User: Which surface of serine/arginine repetitive matrix protein 2, from Streptomyces, does this nanobody cover?

Target: MTATASGTESQSVDSASGSPTDSATATPSGQVPAGYRVEHDGKGFTIAVPVGWKRTERANGVFYATSGDGYLMQIYSITEPDTTPRESLDATSANLASAKSGYQEISLEDVPGEGGTGRTAAQLVYAYDKDGTGERRQVVDRAFTGADGLQYAVLIAGPAADWPRQEEHLKVALDFFQPGQ

Starting nanobody: EVQLVESGGGLVRAGGSLRLSCAASLRISLRSSDALGWFRQDPGKEREFVAAIALSSDNTSYPDSVKGRFTISKDNARNAVYLQMNNLKPEDTAVYYCAVMDEESAEDSGLAYWGQGTQVTVSS

Computed backbone of the complex, before any changes:
């Protein structure tokens, strides 16, 4: 179902002249940025994903990842009763502090619901050292209420040295996010 | 230290049922993005994914070899998951392990924490 995507008007760009170049910023009413595609996922939602990332499905969500798992995107549902997006991420950060080596909470904040989310949204940014390799990972995890009134989260993990690339991926992903059935 | 404690294993005839339990210690912290799951392993062989359930929802995953026979469930208030195993076959004989799966985990590798396992033996 692409009803919300149909509002992007990909065909009627009569005055595309003069558009700025070098924009990685998604345009909600326009084309997905270069390097991304809009995915109508088999689980029913729509999201923008980087070209070439491969889909897998697990109990804890749908994943799109690079070969070798340098980057991953996780899309998951939050159906725990009486839990706000902020409360879910508060619990996540508290749990991570005891579970991940070198854990550092970088930020945890309520965020505006603009760009396809409702008023109840929150974002956690953290870093940690991956077990075994010691590779520093930096993660952005955004929990939100979708247009259907249900709660979701999108998480991007990647090398800490690449930050804020994870945040850029998240912004593009969410600019095109539409919940499904 | 993180600890997962499995129980409920034993000897059962083919066609029978068992229910496994896994409880996390008070020291384990589980995230909403994680899953709890079950794996099994014969001596000298690689472990095999059996079932997983998301902590943030009721979403589950099973391989074809157990789909329709095994059911995973959870009790978040008790930090516990359960595996109901019906119509057991001799091929289901293995040590069953409870595990935490995070976003970096693969179903067959990279798991964050393991229990010590519980033996399931299915006689023909």
């Amino acid at each position: 179902m692409t009803a919300t995507a149909s509002g992007t008007e990909s065909q009627s760009v009569d005055s595309a002249s003069g558009s700025p170049t070098d924009s990685a910023t998604a345009t909600p009413s326009g084309q997905v940025p270069a390097g991304y595609r809009v995915e109508h996922d088999g689980k029913g939602f729509t999201i923008a994903v980087p070209v070439g990332w491969k889909r897998t499905e697990r109990a804890n969500g749908v994943f799109y990842a690079t070969s070798g798992d340098g980057y991953l995107m996780q899309i998951y549902s939050i159906t725990e009763p009486d839990t706000t997006p902020r409360e879910s991420l508060d619990a996540t950060s508290a749990n991570l502090a005891s579970a991940k080596s070198g854990y550092q909470e970088i930020s945890l904040e309520d965020v505006p619901g603009e760009g396809g989310t409702g008023r109840t949204a929150a974002q956690l940014v953290y870093a940690y050292d991956k077990d075994g390799t010691g590779e520093r990972r930096q993660v952005v995890d955004r929990a939100f209420t979708g247009a259907d009134g249900l709660q979701y989260a999108v998480l991007i993990a990647g090398p800490a040295a690449d930050w804020p690339r994870q945040e850029e991926h998240l912004k593009v992903a969410l600019d095109f996010f539409q919940p499904g059935q | 230290e993180v600890q997962l404690v499995e129980s409920g294993g034993g000897l059962v005839r083919a066609g029978g049922s068992l229910r496994l339990s896994c409880a996390a210690s008070l020291r384990i912290s589980l995230r909403s993005s994680d899953a709890l799951g079950w794996f099994r392993q014969d001596p000298g062989k690689e472990r095999e994914f059996v079932a997983a359930i998301a902590l943030s929802s009721d979403n589950t995953s099973y391989p074809d070899s157990v789909k329709g026979r095994f059911t995973i469930s959870k009790d978040n208030a008790r930090n516990a998951v359960y595996l109901q195993m019906n119509n057991l076959k001799p091929e289901d004989t293995a040590v069953y392990y409870c595990a935490v799966m995070d976003e970096e985990s693969a179903e067959d590798s990279g798991l964050a924490y393991w229990g010590q396992g519980t033996q399931v033996t299915v006689s023909s």

Reply: It covers a strand surface bearing target Leu72, Gln74, Tyr76 and Leu155, the helix from Thr92 to Ala99, and loops around Asn60 and Glu80. Target Lys100, Lys130 and Arg137 line one side with positive charge. Numbering is sequential along each chain, with no antibody scheme. All structures and effects here come from prediction and may not reflect real binding.

User: With that nanobody as the reference, do Leu30→Ser, Asp102→Thr and Glu103→Lys strengthen or weaken the complex?

Reply: They greatly weaken it in the prediction, leaving no reliable pose. In the reference, CDR1 Leu30 hydrogen-bonds through its backbone to target Asn95. In CDR3, Asp102 forms a salt bridge with target Lys100, and Glu103 hydrogen-bonds to target Tyr126. Removing acids and adding a lysine probably suits this basic region poorly.

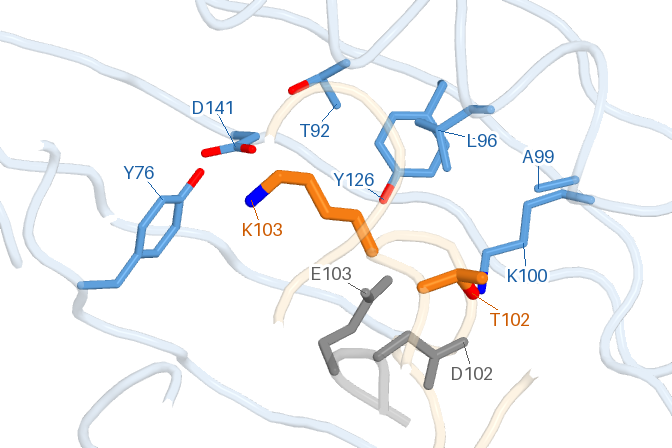
Glu103→Lys and Asp102→Thr overlaid on the reference pose near target Lys100 and Tyr126, with old side chains gray, new ones orange and target residues blue. Here and below, any dashes link polar atoms that lie close in one sampled model; the discussion ignores those that don't recur across predictions.

User: Is it true that Ser29→His, Ser33→Leu and Ser56→His would leave binding unaffected?

Reply: No, predicted binding drops sharply. Ser29 hydrogen-bonds to target Ser98, Ser33 rests against target Tyr76, and CDR2 Ser56 bonds to the target backbone around Thr79. The larger replacements find no dependable placement, perhaps because enlarging all three crowds the interface.

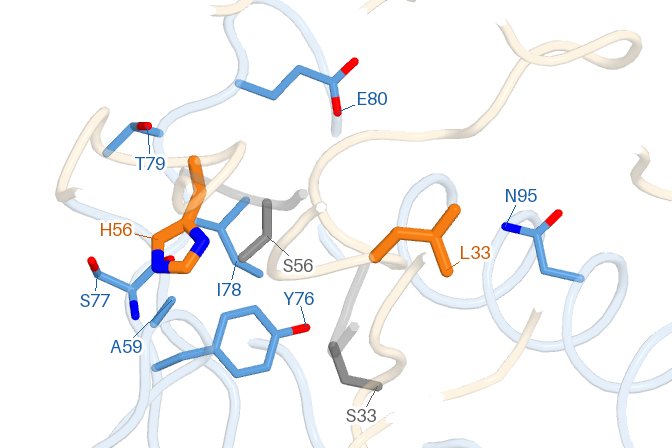
Ser56→His and Ser33→Leu near target Tyr76, Thr79 and Glu80.

User: Do Ser56→Phe and Glu103→Pro leave binding unchanged?

Reply: No, modelled binding falls a long way, and the pose becomes uncertain. Phenylalanine lacks the hydroxyl that Ser56 offers the backbone of target Ser77, and proline cannot keep the Glu103 bond to target Tyr126. Either loss could matter.

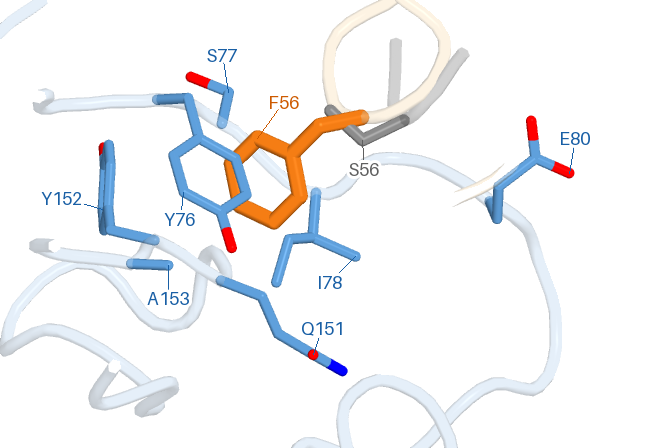
Ser56→Phe overlaid on the reference pose beside target Ser77, Ile78 and Glu80.

User: Do Ser56→Phe and Glu107→Asp tighten or loosen the complex?

Reply: They are expected to loosen it greatly, again without a credible pose. CDR3 Glu107 only grazes target Glu57 and Arg58, so suspicion falls on the ring at 56, at least in this background.

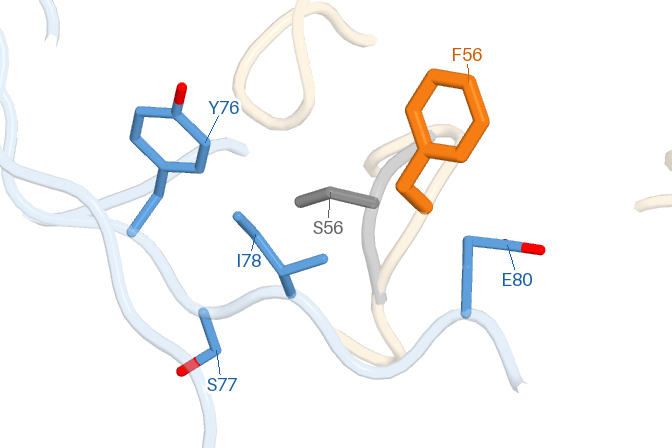
Ser56→Phe overlaid on the reference pose near target Tyr76, Ser77 and Ile78.

User: Would binding be unaffected by Glu103→Pro, Glu107→Asp and Gly110→Asp?

Reply: No, predicted binding rises, and this becomes the reference. Pro103 gives up the bond to target Tyr126 but packs against target Gln74 and Leu155, with a backbone bond to Arg58. A compact, nonpolar ring plausibly suits that partly hydrophobic surface. Asp107 makes no lasting contact, and Asp110, where glycine made none, lies near the like-charged target Asp131. The credit cannot be divided.

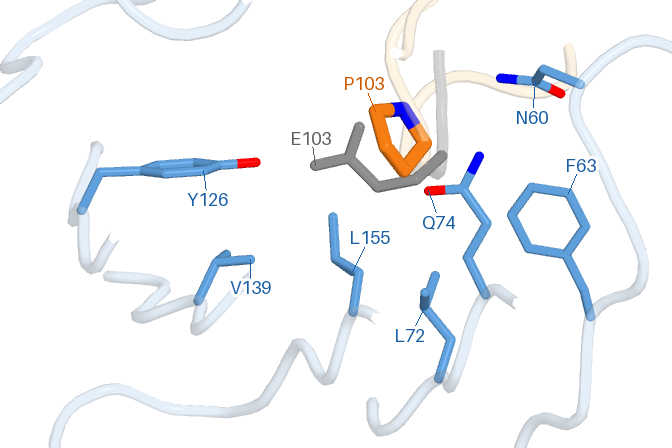
Glu103→Pro among target Leu72, Gln74, Tyr126 and Leu155.

User: Does binding stay the same with Asp102→Trp, Glu104→Thr and Ser105→Tyr?

Reply: No, computed binding goes down steeply, with no trustworthy pose. The mutations remove the salt bridges from Asp102 to target Lys100 and from Glu104 to target Arg137, while Ser105 has no stable contact to lose. Lost charge pairing and added aromatic bulk may both hurt.

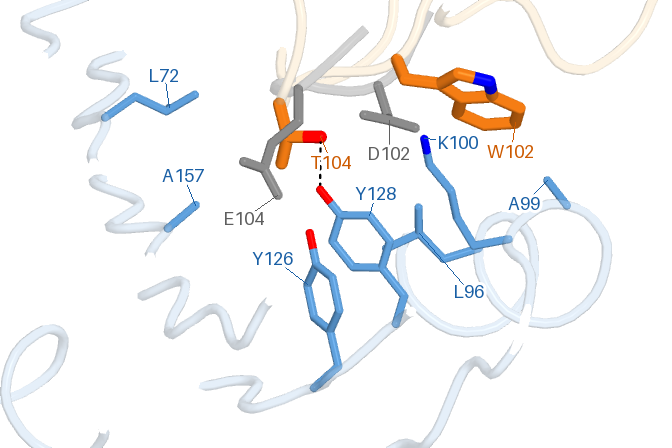
Glu104→Thr and Asp102→Trp near target Leu72, Lys100 and Tyr128.

User: Do Ser32→Ala, Ala35→Phe and Ala54→Ile help or hurt?

Reply: They hurt badly in the prediction, which cannot settle on a pose. Ser32 only brushes the target helix, but both alanines sit against target Asn60, where larger side chains may not fit.

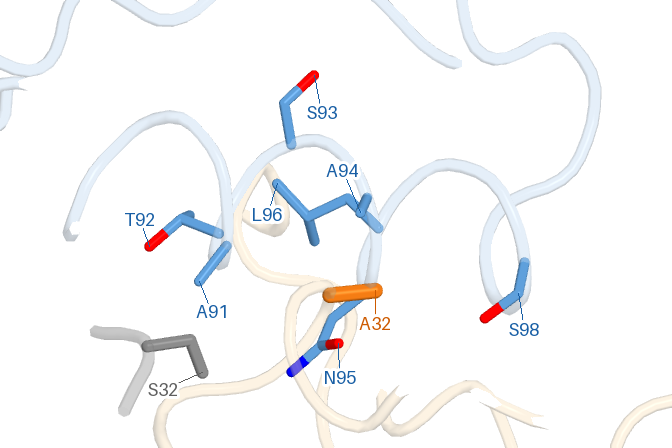
Ser32→Ala overlaid on the reference pose beside target Thr92 and Asn95.

User: Is it true that Ala52→Trp and Glu104→Phe make no difference?

Reply: No, expected binding drops heavily, and the placement is unreliable. CDR2 Ala52 lightly touches target Ala59, while Glu104 lies against target Leu72 and Ala157 and bonds to Tyr128 and Arg137. Phenylalanine cannot make those bonds, and either ring may be too big.

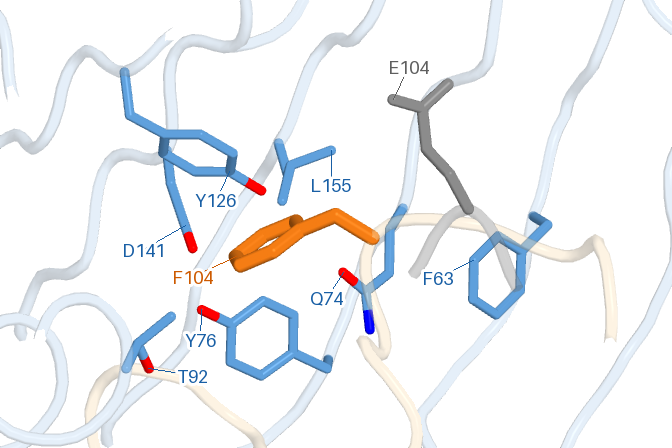
Glu104→Phe overlaid on the reference pose near target Gln74, Tyr126 and Leu155.

User: Do Ser32→Ala and Ser57→Tyr leave binding as it is?

Reply: No, predicted binding is far lower, with no convincing pose. CDR2 Ser57 rests on target Thr79, where tyrosine might be crowded. However, Ser32→Ala also features in an earlier large drop, so its hydroxyl may matter more than its faint contacts suggest.

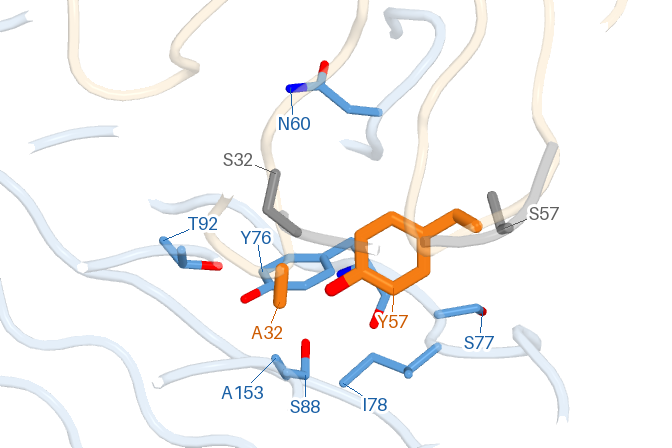
Ser57→Tyr and Ser32→Ala overlaid on the reference pose near target Ile78, Ser88 and Thr92.

User: Does reverting with Pro103→Glu and Asp110→Gly strengthen or weaken the complex?

Reply: It greatly weakens the modelled complex. Glu103 touches target Leu72 but loses proline's contacts with target Arg58, Gln74 and Leu155, and Gly110 holds nothing. Since Asp107 remains, the earlier gain probably depends on Pro103, Asp110 or both.

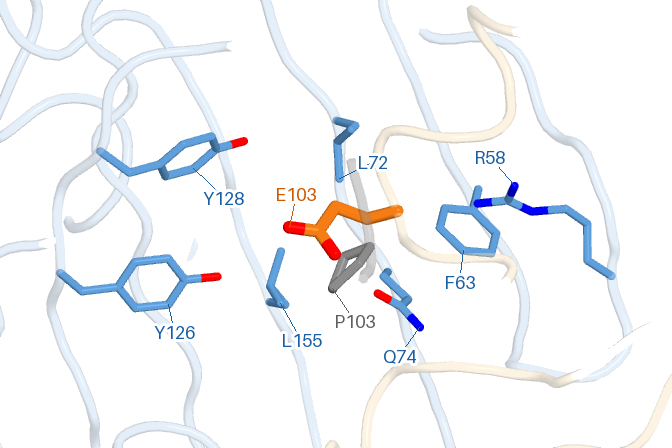
Pro103→Glu near target Arg58, Leu72, Gln74 and Leu155.

User: Would Ser56→Phe and Glu104→Gly leave binding unaffected?

Reply: No, predicted binding rises, making this the reference. The pose shifts, and Phe56 trades serine's bond to target Ser77 for packing on target Thr79 and Glu80. Gly104 gives up the bonds to target Tyr128 and Arg137, but its backbone bonds to target Gln74. The framework also loses its bonds to target Glu80. Removing the side chain at 104 may permit a seating that accommodates Phe56, unlike the earlier backgrounds.

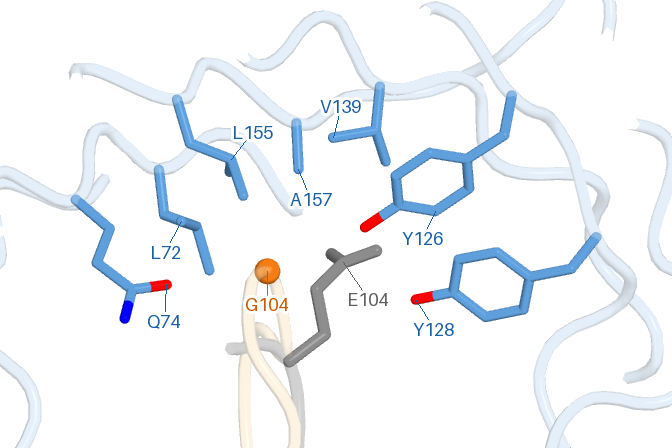
Glu104→Gly near target Leu72, Gln74 and Tyr128.

User: Is binding unchanged by Leu30→Phe and Asp102→Gly?

Reply: No, computed binding goes down. Leu30 only skims target Asn95, and Phe30 finds no regular partner. Gly102 loses the packing and salt bridge that aspartate makes with target Lys100, which is the likelier cost.

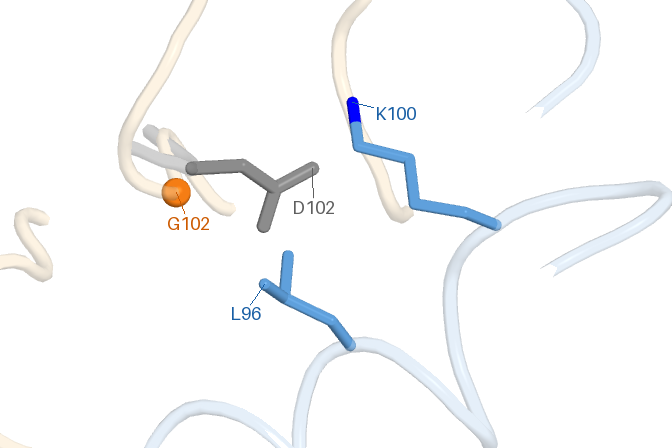
Asp102→Gly beside target Leu96 and Lys100.

User: Do Ser33→Trp and Ser61→Trp make the complex stronger or weaker?

Reply: Much weaker, by prediction. Trp33 reaches target Asn95 and Leu96 but forfeits serine's bonds to target Asn60 and Thr92 and its contact with Tyr76. CDR2 Trp61 lies against target Ala59, losing serine's bond to that backbone and its contact with target Arg58. The new packing apparently cannot replace these close polar contacts.

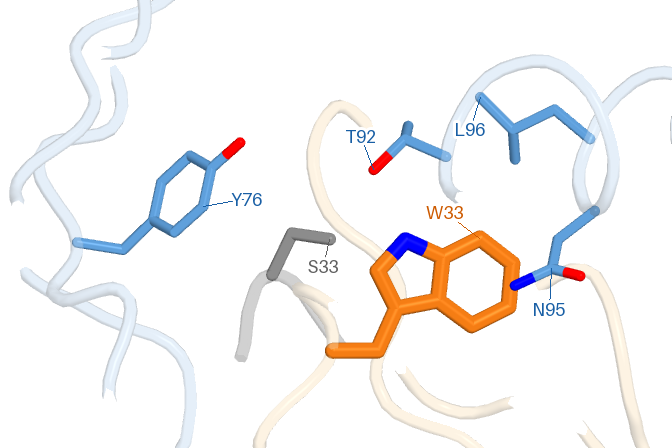
Ser33→Trp among target Tyr76, Thr92, Asn95 and Leu96.

User: Is it true that Arg31→Tyr, Phe56→Gln and Ser109→Trp have no effect?

Reply: No, expected binding drops a great deal. CDR1 Tyr31 keeps arginine's packing on target Glu80 and Ala91, but lacks its positive charge beside that acid. Gln56 keeps target Glu80 while losing Thr79, and CDR3 Trp109 stays marginal, like serine. Binder Ser29 and Ser33 also lose bonds to the target helix, so the damage may be spread out.

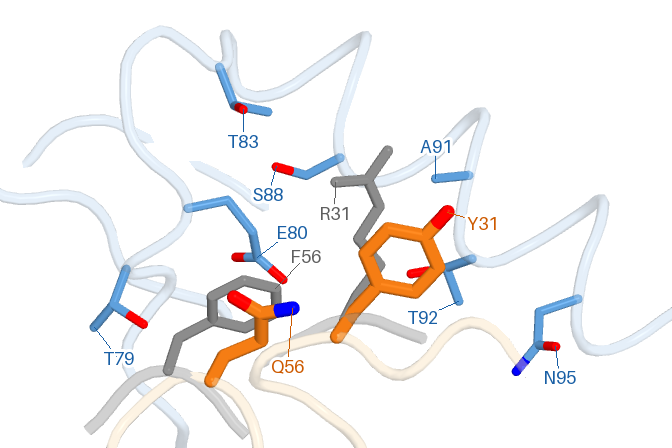
Arg31→Tyr and Phe56→Gln near target Thr79, Glu80 and Ala91.

User: Do Leu30→Ser and Asp34→Ser leave binding unchanged?

Reply: No, predicted binding goes up, and this is the new reference. Both old CDR1 residues graze target Asn95, Asp34 also grazes target Asn60, and neither serine makes a persistent contact. Binder Arg31 moves onto target Asn95, Ser32 packs against target Glu80, and Phe56 reaches target Pro81. The smaller residues may let the loop settle, though direct contacts do not explain the gain.

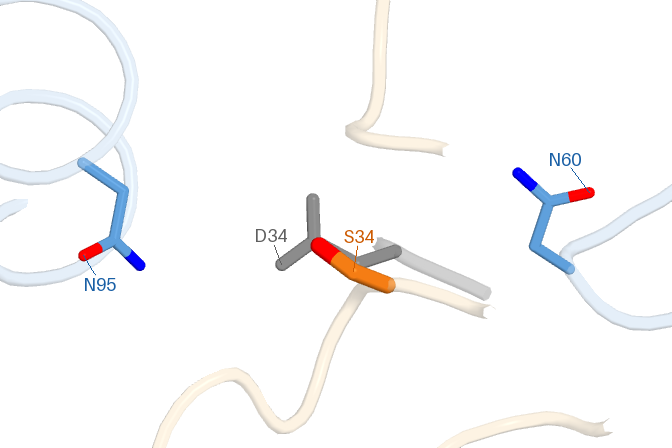
Asp34→Ser near target Asn60 and Asn95.

User: Do Arg31→Glu and Asp108→Glu strengthen or weaken the complex?

Reply: They weaken the modelled complex greatly, and the pose shifts. Arg31 packs on target Asn95 and bonds to its backbone, whereas Glu31 ends up near the like-charged target Glu87. In CDR3, Glu108 loses aspartate's salt bridge with target Arg58, suggesting that reach matters as well as charge.

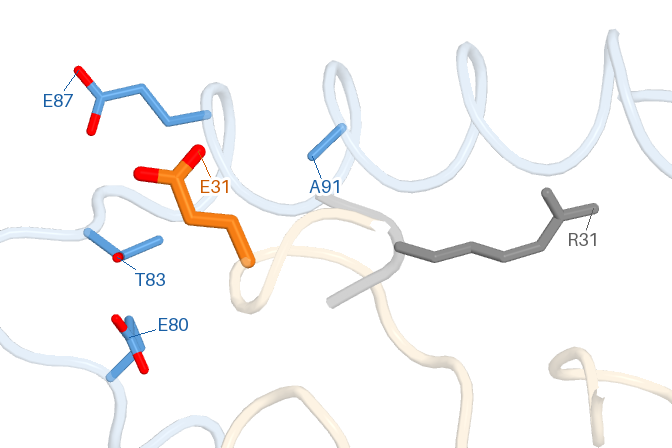
Arg31→Glu near target Glu80, Thr83 and Glu87, with the old binder overlaid on the new pose.

User: Would binding be unaffected by Phe56→Ser and Asp110→Gly?

Reply: No, predicted binding drops, and the pose moves. Ser56 makes backbone bonds with target Thr79 and Glu80 but loses the ring's packing there and on Pro81. In the reference, Asp110 forms a salt bridge with target Lys100 and bonds to target Tyr128 and the Asp131 backbone. Glycine only brushes that lysine. Both losses plausibly contribute.

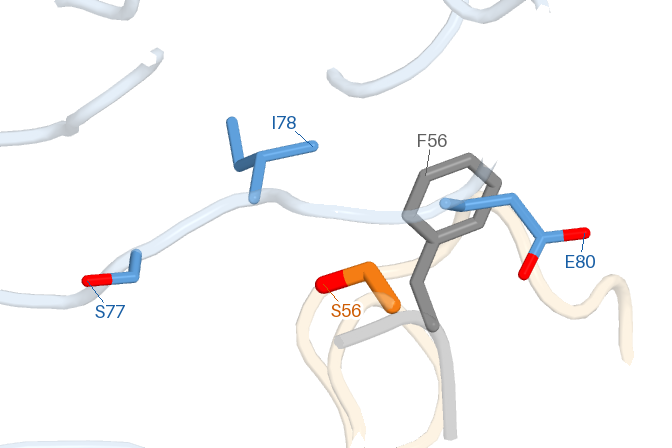
Phe56→Ser near target Ser77, Ile78 and Glu80, with the old binder overlaid on the new pose.

User: Which design is best overall?

Reply: The one carrying Leu30→Ser, Asp34→Ser, Ser56→Phe, Glu103→Pro, Glu104→Gly, Glu107→Asp and Gly110→Asp. It is predicted to bind far better than the start, with a confidently modelled interface.

Its sequence: EVQLVESGGGLVRAGGSLRLSCAASLRISSRSSSALGWFRQDPGKEREFVAAIALFSDNTSYPDSVKGRFTISKDNARNAVYLQMNNLKPEDTAVYYCAVMDPGSADDSDLAYWGQGTQVTVSS

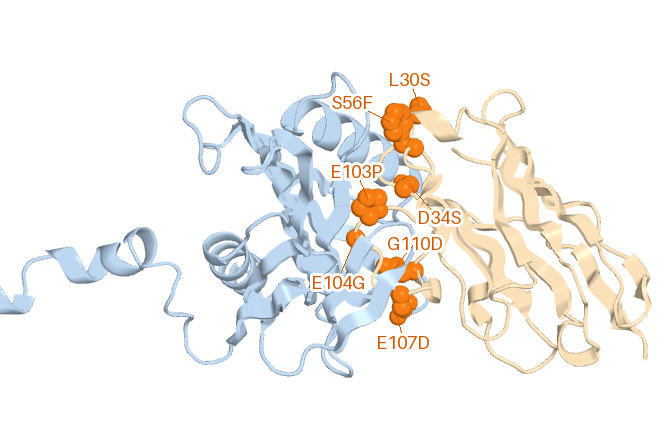
The final complex, with the target pale blue, the binder pale orange and side chains that differ from the start as orange spheres.

User: What does this target want from a binder?

Reply: The predictions favor an acidic CDR3, with Asp107, Asp108 and Asp110 pairing with target Lys130, Arg58 and Lys100 respectively, and Asp102 retained against target Leu96. They favor compact Pro103 and Gly104 over the strands, at target Tyr76 and Gln74. In that setting, aromatic Phe56 covers target Thr79 to Pro81, and the long, basic Arg31 meets target Asn95. Small residues suit the rest: serines at 30, 32, 33, 34 and 61, and alanine at 35 against target Asn60.

They disfavor bulk at 33, 35, 61 or 104, an acid at 31, and stripping acids from 102 or 110. Every trial combines mutations, so these preferences are inferences, and position 56 shows how much they can depend on the rest of the binder.